Mutations in a minibinder designed against a Bacteroidota aminotransferase

The starting design is a 94-residue minibinder that lays three helices against its target, an aminotransferase class I/II-fold pyridoxal phosphate-dependent enzyme from Bacteroidota. All structures and binding outcomes here are computed, and none has been tested experimentally.

Target sequence: MGDRYESHLRKLRQTLRINSLQYRRAIAEYFPAETRISQPQGGFFLWVELDKRISTVELYKMALKQGISIAPGRMFTLQNQFDNCMRLRYGLPWSDQLEHTLKTLGTLAKSLYTL

Starting binder sequence: DLEELKKLAEIVEKNSKGDAMIEFDLLAYLVEKLESKVDSKSQKLIDEAYYVIYKFNKYIAKNGFNPENSEEMWKEVKEIRKLVKEIIKEIENQ

Structure prediction before any mutation:
Amino acid sequence: MGDRYESHLRKLRQTLRINSLQYRRAIAEYFPAETRISQPQGGFFLWVELDKRISTVELYKMALKQGISIAPGRMFTLQNQFDNCMRLRYGLPWSDQLEHTLKTLGTLAKSLYTL
Amino acid sequence: DLEELKKLAEIVEKNSKGDAMIEFDLLAYLVEKLESKVDSKSQKLIDEAYYVIYKFNKYIAKNGFNPENSEEMWKEVKEIRKLVKEIIKEIENQ
């Protein structure tokens, strides 16, 4: 019996539940206070809205220099919108390395207030 | 809206600007949005796409971005791109 996809999907859903809680905690602690989070349908990514002053295209450029890849929100629309939004992928499993990555992202996002 | 999703699918490569991780993330977004539009006959394609997403996310979590590993990332991008096209085609035929 070919249970390949069903078994992996069950494991993935478990990981998403665990990561969602940890991501929300880390973002609340490390990101700018105005940050809002939503979980789109599907649940493999988080949608993150930062303060309007923060460009996620610029955040992407800074984060990439640190070996961190985010997806700026402008990539997900045909409209002129989502300049302060991004998608964050869930990693597997939650780790100190992933938490450090989120802390670094938060620091970079805070630094963009002054630009 | 299926027509907006089809338009995004058509410009995925342009919007990703040669970044395999961004292109994959955009294609994964399309899978998420298309899932609610498939009937039960096409659910297998959605499941296959989520398996590719799982593999890609696991790979990135383990290895990070590395130019020397870009060939492997592009292999997964090509796989999910094909699945997105197939999913859209099946929805249009419903």

Helix 1 rests K7, L8 and I11 against target L78. Helix 2 sets I22 and L26 on a hydrophobic patch around target M75, while D25 and E32 form salt bridges with R89 and R87 on a target strand. Helix 3 brings tyrosines against the target's first helix. Below, target residues are marked as such, and all others belong to the binder. Each trial modifies the current lead, the best design so far, and is compared with it.

Trial 1 introduces N15R+K58M, and predicted binding is improved. In helix 1, N15 only grazes the target, whereas the longer arginine lies against target M75 and donates hydrogen bonds to the backbone of target M75 and T77. In helix 3, methionine finds a nonpolar partner in target P93, where lysine had no steady contact. Either change could account for the gain, and both are carried forward.

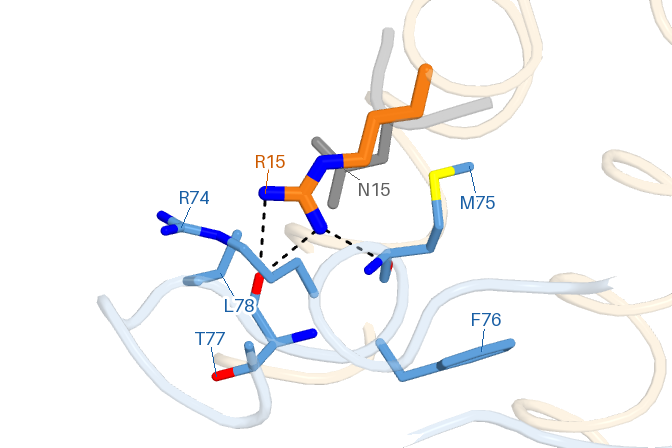
N15R beside target M75 and T77, with the old side chain in gray, the new one in orange and target residues in blue. Dashes in these pictures mark polar contacts in a single prediction; the text follows the consensus of the predictions, so the two can differ.

Trial 2, L8T+I22A+D25W+E48W, sharply reduces predicted binding and yields no reliable bound model. The mutations shrink two hydrophobic contacts, L8 on target F76, T77 and L78 and I22 on target Y60 and A71. They also put bulky tryptophans in place of the D25 salt bridge and the E48 contact with target Y5. Their effects cannot be separated.

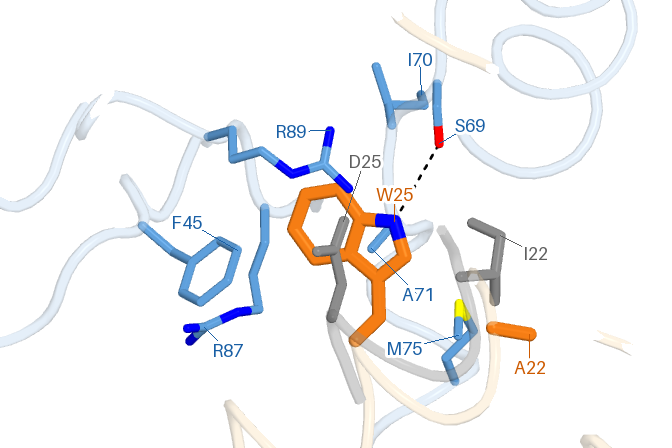
D25W and I22A with target F45, A71, M75 and R89.

With K7V+R15Y+E48F in trial 3, predicted binding is reduced. V7 still meets target L78, but F48 only brushes target Y5, and Y15 makes none of the arginine's backbone hydrogen bonds. Losing these is a plausible cause, since a rigid ring cannot match the reach and multiple donors of arginine.

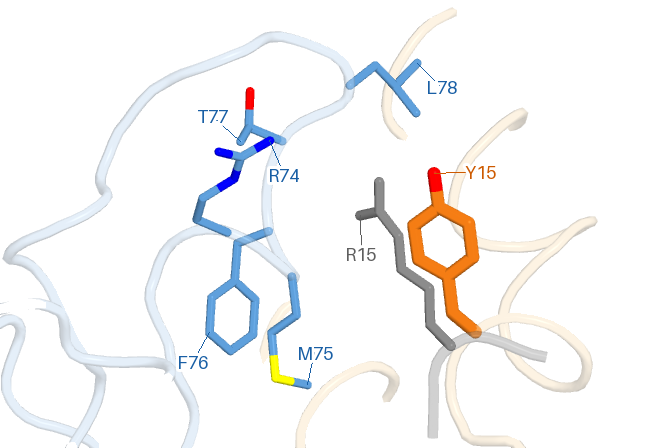
R15Y near target M75, T77 and L78.

Trial 4 combines R15Y+D25R+F65L, and predicted binding falls steeply. No placement is trustworthy enough to read new contacts from. Besides removing R15, the set puts a positive charge where D25 paired with target R89, which would be expected to repel. It also shrinks loop residue F65, which lay on target L92, L98 and T101.

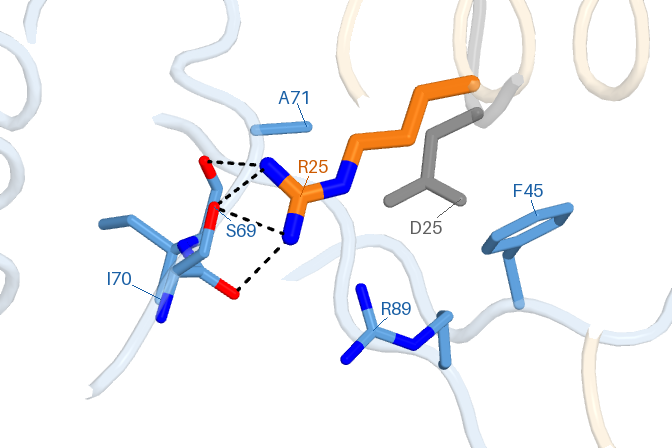
D25R with target F45 and R89.

In trial 5, L8I+N57D reduces predicted binding. Isoleucine keeps only target L78 among the partners of L8, losing target F76 and T77. In helix 3, D57 turns a hydrogen bond with target R89 into a salt bridge, while I60 loses touch with that arginine. The added charge pair may not make up for the thinner packing.

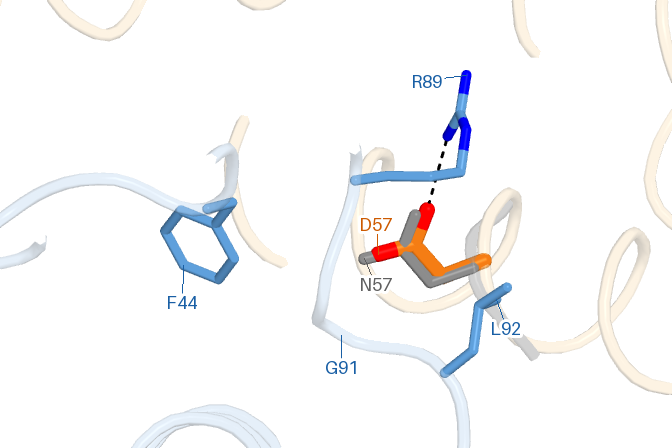
N57D beside target R89, G91 and L92.

Trial 6 makes the conservative changes I11L+I22L+L26I, and predicted binding is improved. Position 11 stays at the margin of target L78. In helix 2, L22 adds target M75 to its contacts with target Y60 and A71, and I26 now spans target M75 and F76. A closer fit around this methionine probably helps, even though D47 now sits near the like-charged target E6. All three mutations join the current lead.

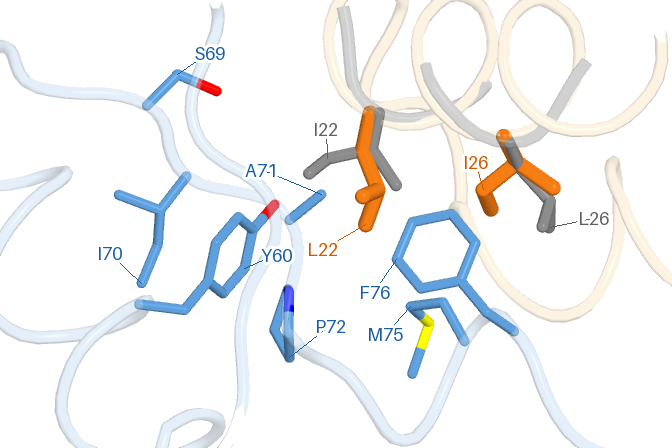
I22L and L26I against target Y60, A71, M75 and F76.

L8T+D25Y, in trial 7, greatly reduces predicted binding. The tyrosine spreads widely over the target and hydrogen-bonds to the backbone of target S69 and R89, but the salt bridge is gone. The smaller, more polar T8 scarcely reaches target L78, and I26 loses target F76. A broad set of new contacts is evidently not enough here.

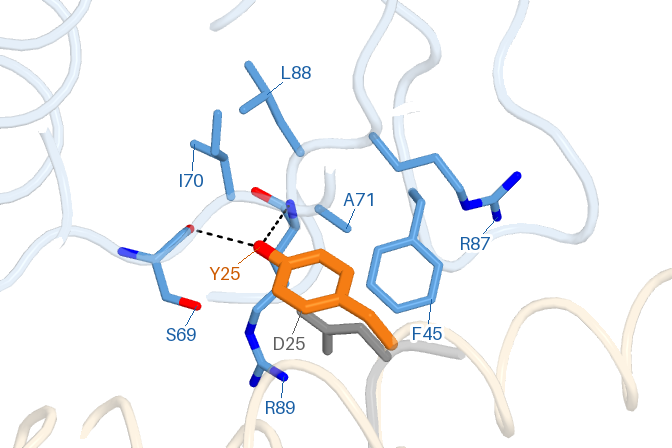
D25Y among target F45, S69, A71, R87 and R89.

Trial 8 brings E4P+D25P+F65M, and predicted binding again drops sharply. P25 touches target F45, A71 and F76 but offers target R89 no charge. P4 weakens the contact with target L78, and L8 comes away from it too. M65 keeps target L92 and T101 and gains a backbone hydrogen bond with target S69. Because proline lacks a backbone NH, distortion of the helices may compound the lost salt bridge.

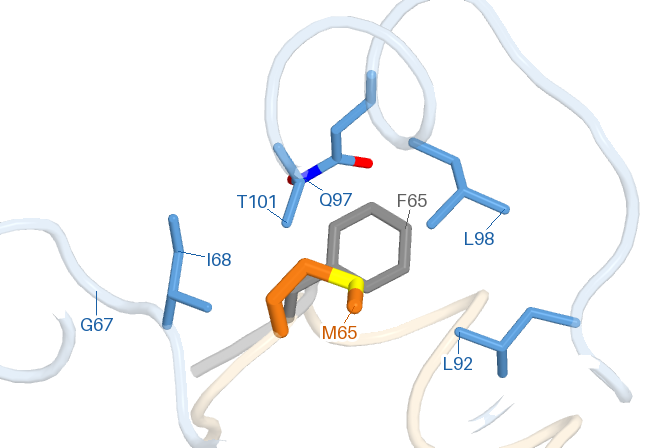
F65M near target L92, L98 and T101.

For R15L+D25Q+A28D+N57Q in trial 9, predicted binding is much reduced, and no dependable complex emerges. Leucine cannot make the side-chain hydrogen bonds of R15, and glutamine neutralizes position 25. D28 puts a charge where alanine met target F45, and Q57 lengthens a hydrogen-bond partner of target R89. Any of these could contribute.

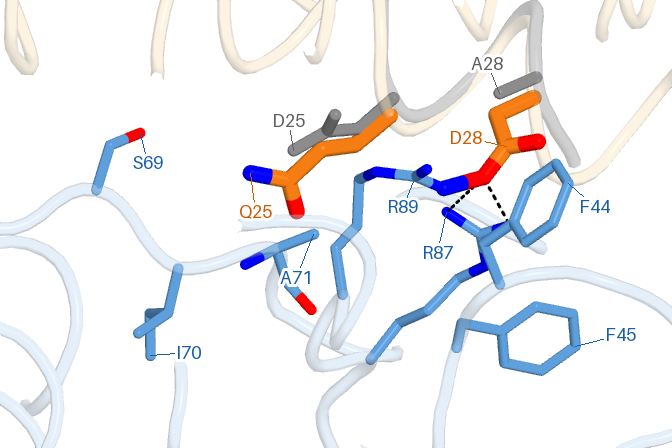
D25Q and A28D with target F45, R87 and R89.

Trial 10 tests L22S+E35Q, which reduces predicted binding. Serine gives up target Y60 and A71 and only skims target M75, while E4 and L8 lose target L78. Q35, in helix 2, gains a hydrogen bond to the backbone of target Q41, but this seems a poor exchange for leaving the hydrophobic patch underfilled.

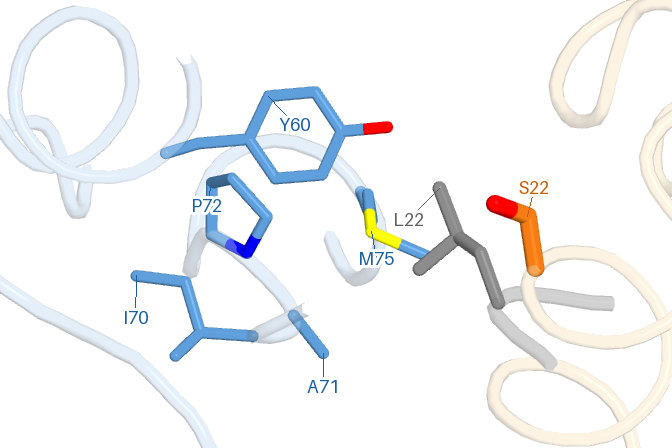
L22S facing target Y60, A71 and M75.

With M21A+D47Y+F65G+N66K in trial 11, predicted binding is improved. Y47 replaces an acid near target E6 with a ring that rests on target E6 and L9. Position 21 trades its contact with target S69 for a hydrogen bond from its backbone to target R89. G65 sheds most of the phenylalanine's packing, yet the loop gains elsewhere: K66 reaches target I68, P67 meets target S69, and the G64 backbone bonds to target T101. Relief of repulsion and a resettled loop are both plausible reasons, and all four mutations are kept.

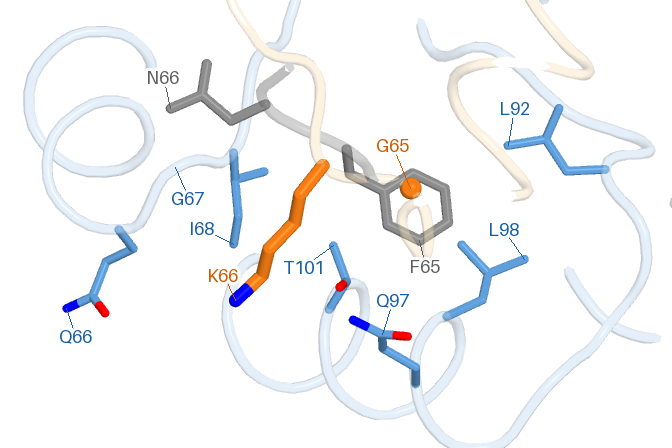
F65G and N66K near target G67, I68, L92 and T101.

Trial 12, L8F+A28L+Y47H+F56M, reduces predicted binding. F8 retains only target F76, H47 makes just glancing contact with the target's first helix, and M56 leaves target R89. L28 still meets target F45. A21 and N57 also lose their hydrogen bonds to target R89, so the cost may be spread over several sites.

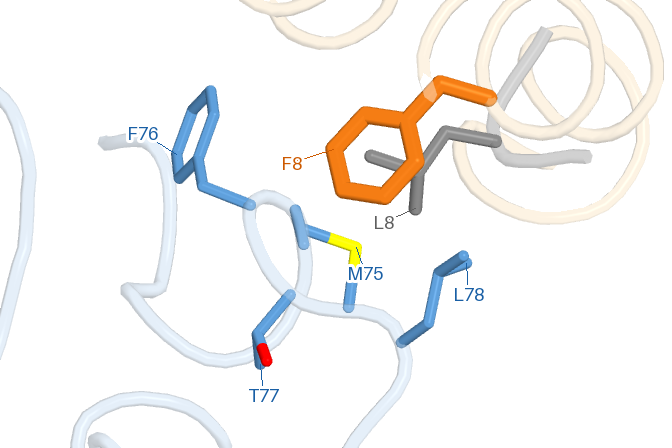
L8F beside target F76, T77 and L78.

In trial 13, E32D+I53V+N57V+K66E lowers predicted binding. The shorter D32 and V53 preserve the salt bridge with target R87 and the contact with target F44, respectively. Valine at 57, however, cannot hydrogen-bond to target R89, and E66 loses target I68. The backbone hydrogen bonds of A21 and G64 also disappear. These losses look more relevant than the two shortenings.

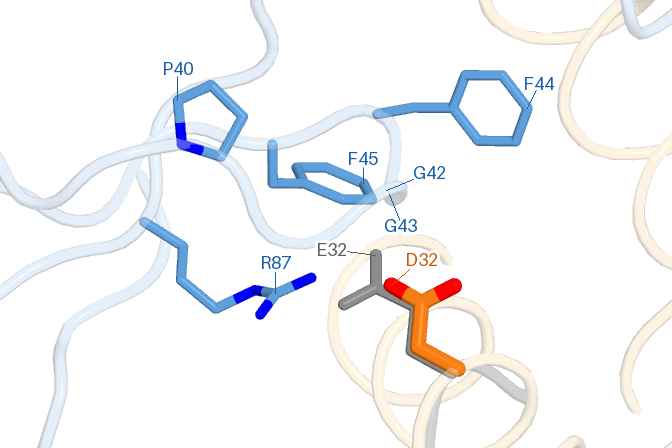
E32D with target F44, F45 and R87.

Trial 14 applies D25E+A28R+Y47W+A61R, and predicted binding is strongly reduced. E25 pairs with both target R87 and R89 but leaves target F45. R28 bonds to the backbone of target F44 while crowding a positive charge against those same arginines, a likely penalty. W47 shifts from target E6 and L9 to target Y5, and R61 from target L92 to target P93. An acid at 25 does not by itself protect the interface.

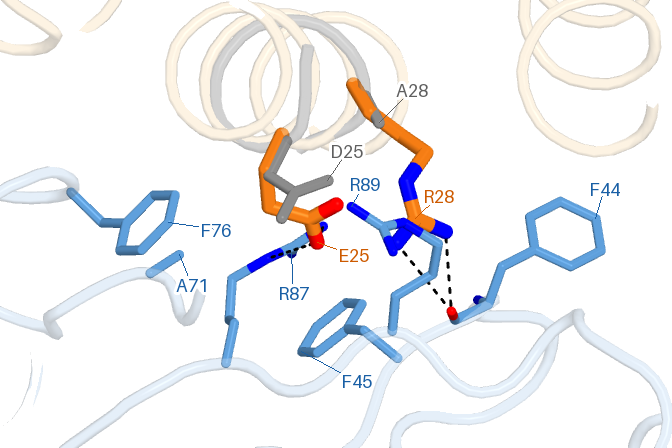
D25E and A28R near target F44, F45, R87 and R89.

S16A+N57D+I60L, in trial 15, leaves predicted binding essentially unchanged, and the current lead stays. S16 had only a marginal contact with target Y60 to lose, and L60 meets target R89 as isoleucine did. D57 again forms a salt bridge with that arginine, with no net benefit apparent in this combination.

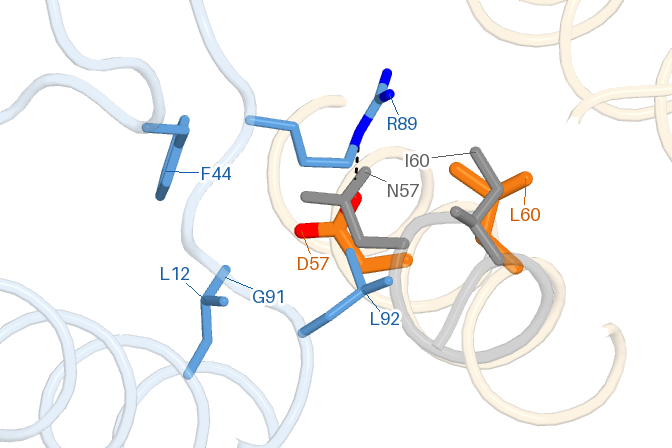
N57D and I60L around target R89 and L92.

Trial 16 makes E4F+L8I+N57D, and predicted binding holds about level, so the mutations are not kept. I8 and D57 behave much as in trial 5, but F4 now covers target T77 and L78. The ring may replace packing that isoleucine gives up, although the current lead has also changed since that trial.

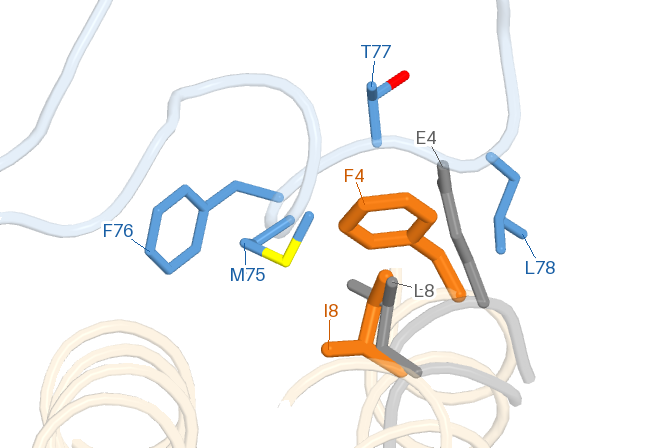
L8I and E4F along target F76, T77 and L78.

With A21Q+L22F in trial 17, predicted binding is greatly reduced. Q21 loses the backbone hydrogen bond to target R89, and F22 keeps target Y60 and M75 but not target A71. E4 and L8 also lose target L78, suggesting that the larger side chains disturb how neighbouring helix 1 sits.

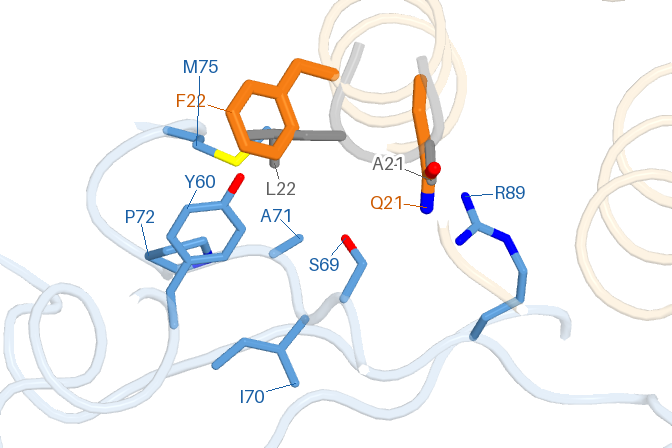
L22F and A21Q near target Y60, A71, M75 and R89.

The best design overall comes from trial 11 and carries I11L+N15R+M21A+I22L+L26I+D47Y+K58M+F65G+N66K. Its predicted binding is greatly improved over the start, and its interface is modelled with confidence.

Final binder sequence: DLEELKKLAELVEKRSKGDAALEFDILAYLVEKLESKVDSKSQKLIYEAYYVIYKFNMYIAKNGGKPENSEEMWKEVKEIRKLVKEIIKEIENQ

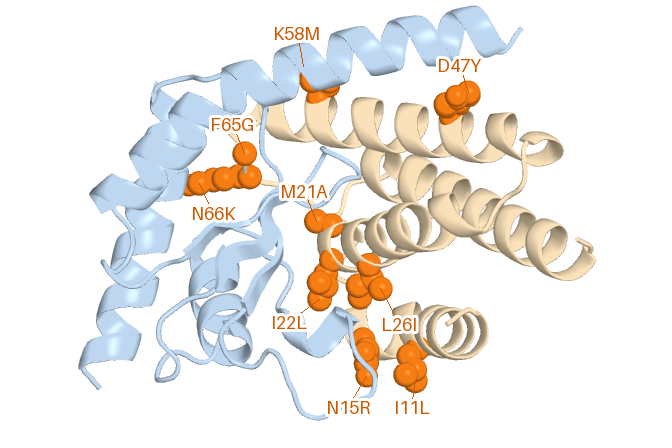
The final complex, with the target in pale blue, the binder in pale orange and side chains that differ from the start as orange spheres.

The predictions favor medium-sized aliphatic side chains on the patch formed by target Y60, A71, M75, F76 and L78: leucine at 8 and 22, and isoleucine at 26. Arginine at 15 adds hydrogen bonds to the target backbone beside this patch. Target R89 and R87 are best met by aspartate at 25 and an acid at 32, supported by asparagine or aspartate at 57 and small residues at 21 and 28. Every design that replaces D25 has far lower predicted binding, although each carries other mutations too.

At the edges, the models favor tyrosine at 47 near target E6 and L9, methionine at 58 on target P93, and a loop with G65 and K66. They disfavor added positive charge beside the target arginines, proline in the binding helices, and polar or aromatic replacements at 8 and 22. Because mutations are always tried in groups, these preferences are inferences from combinations.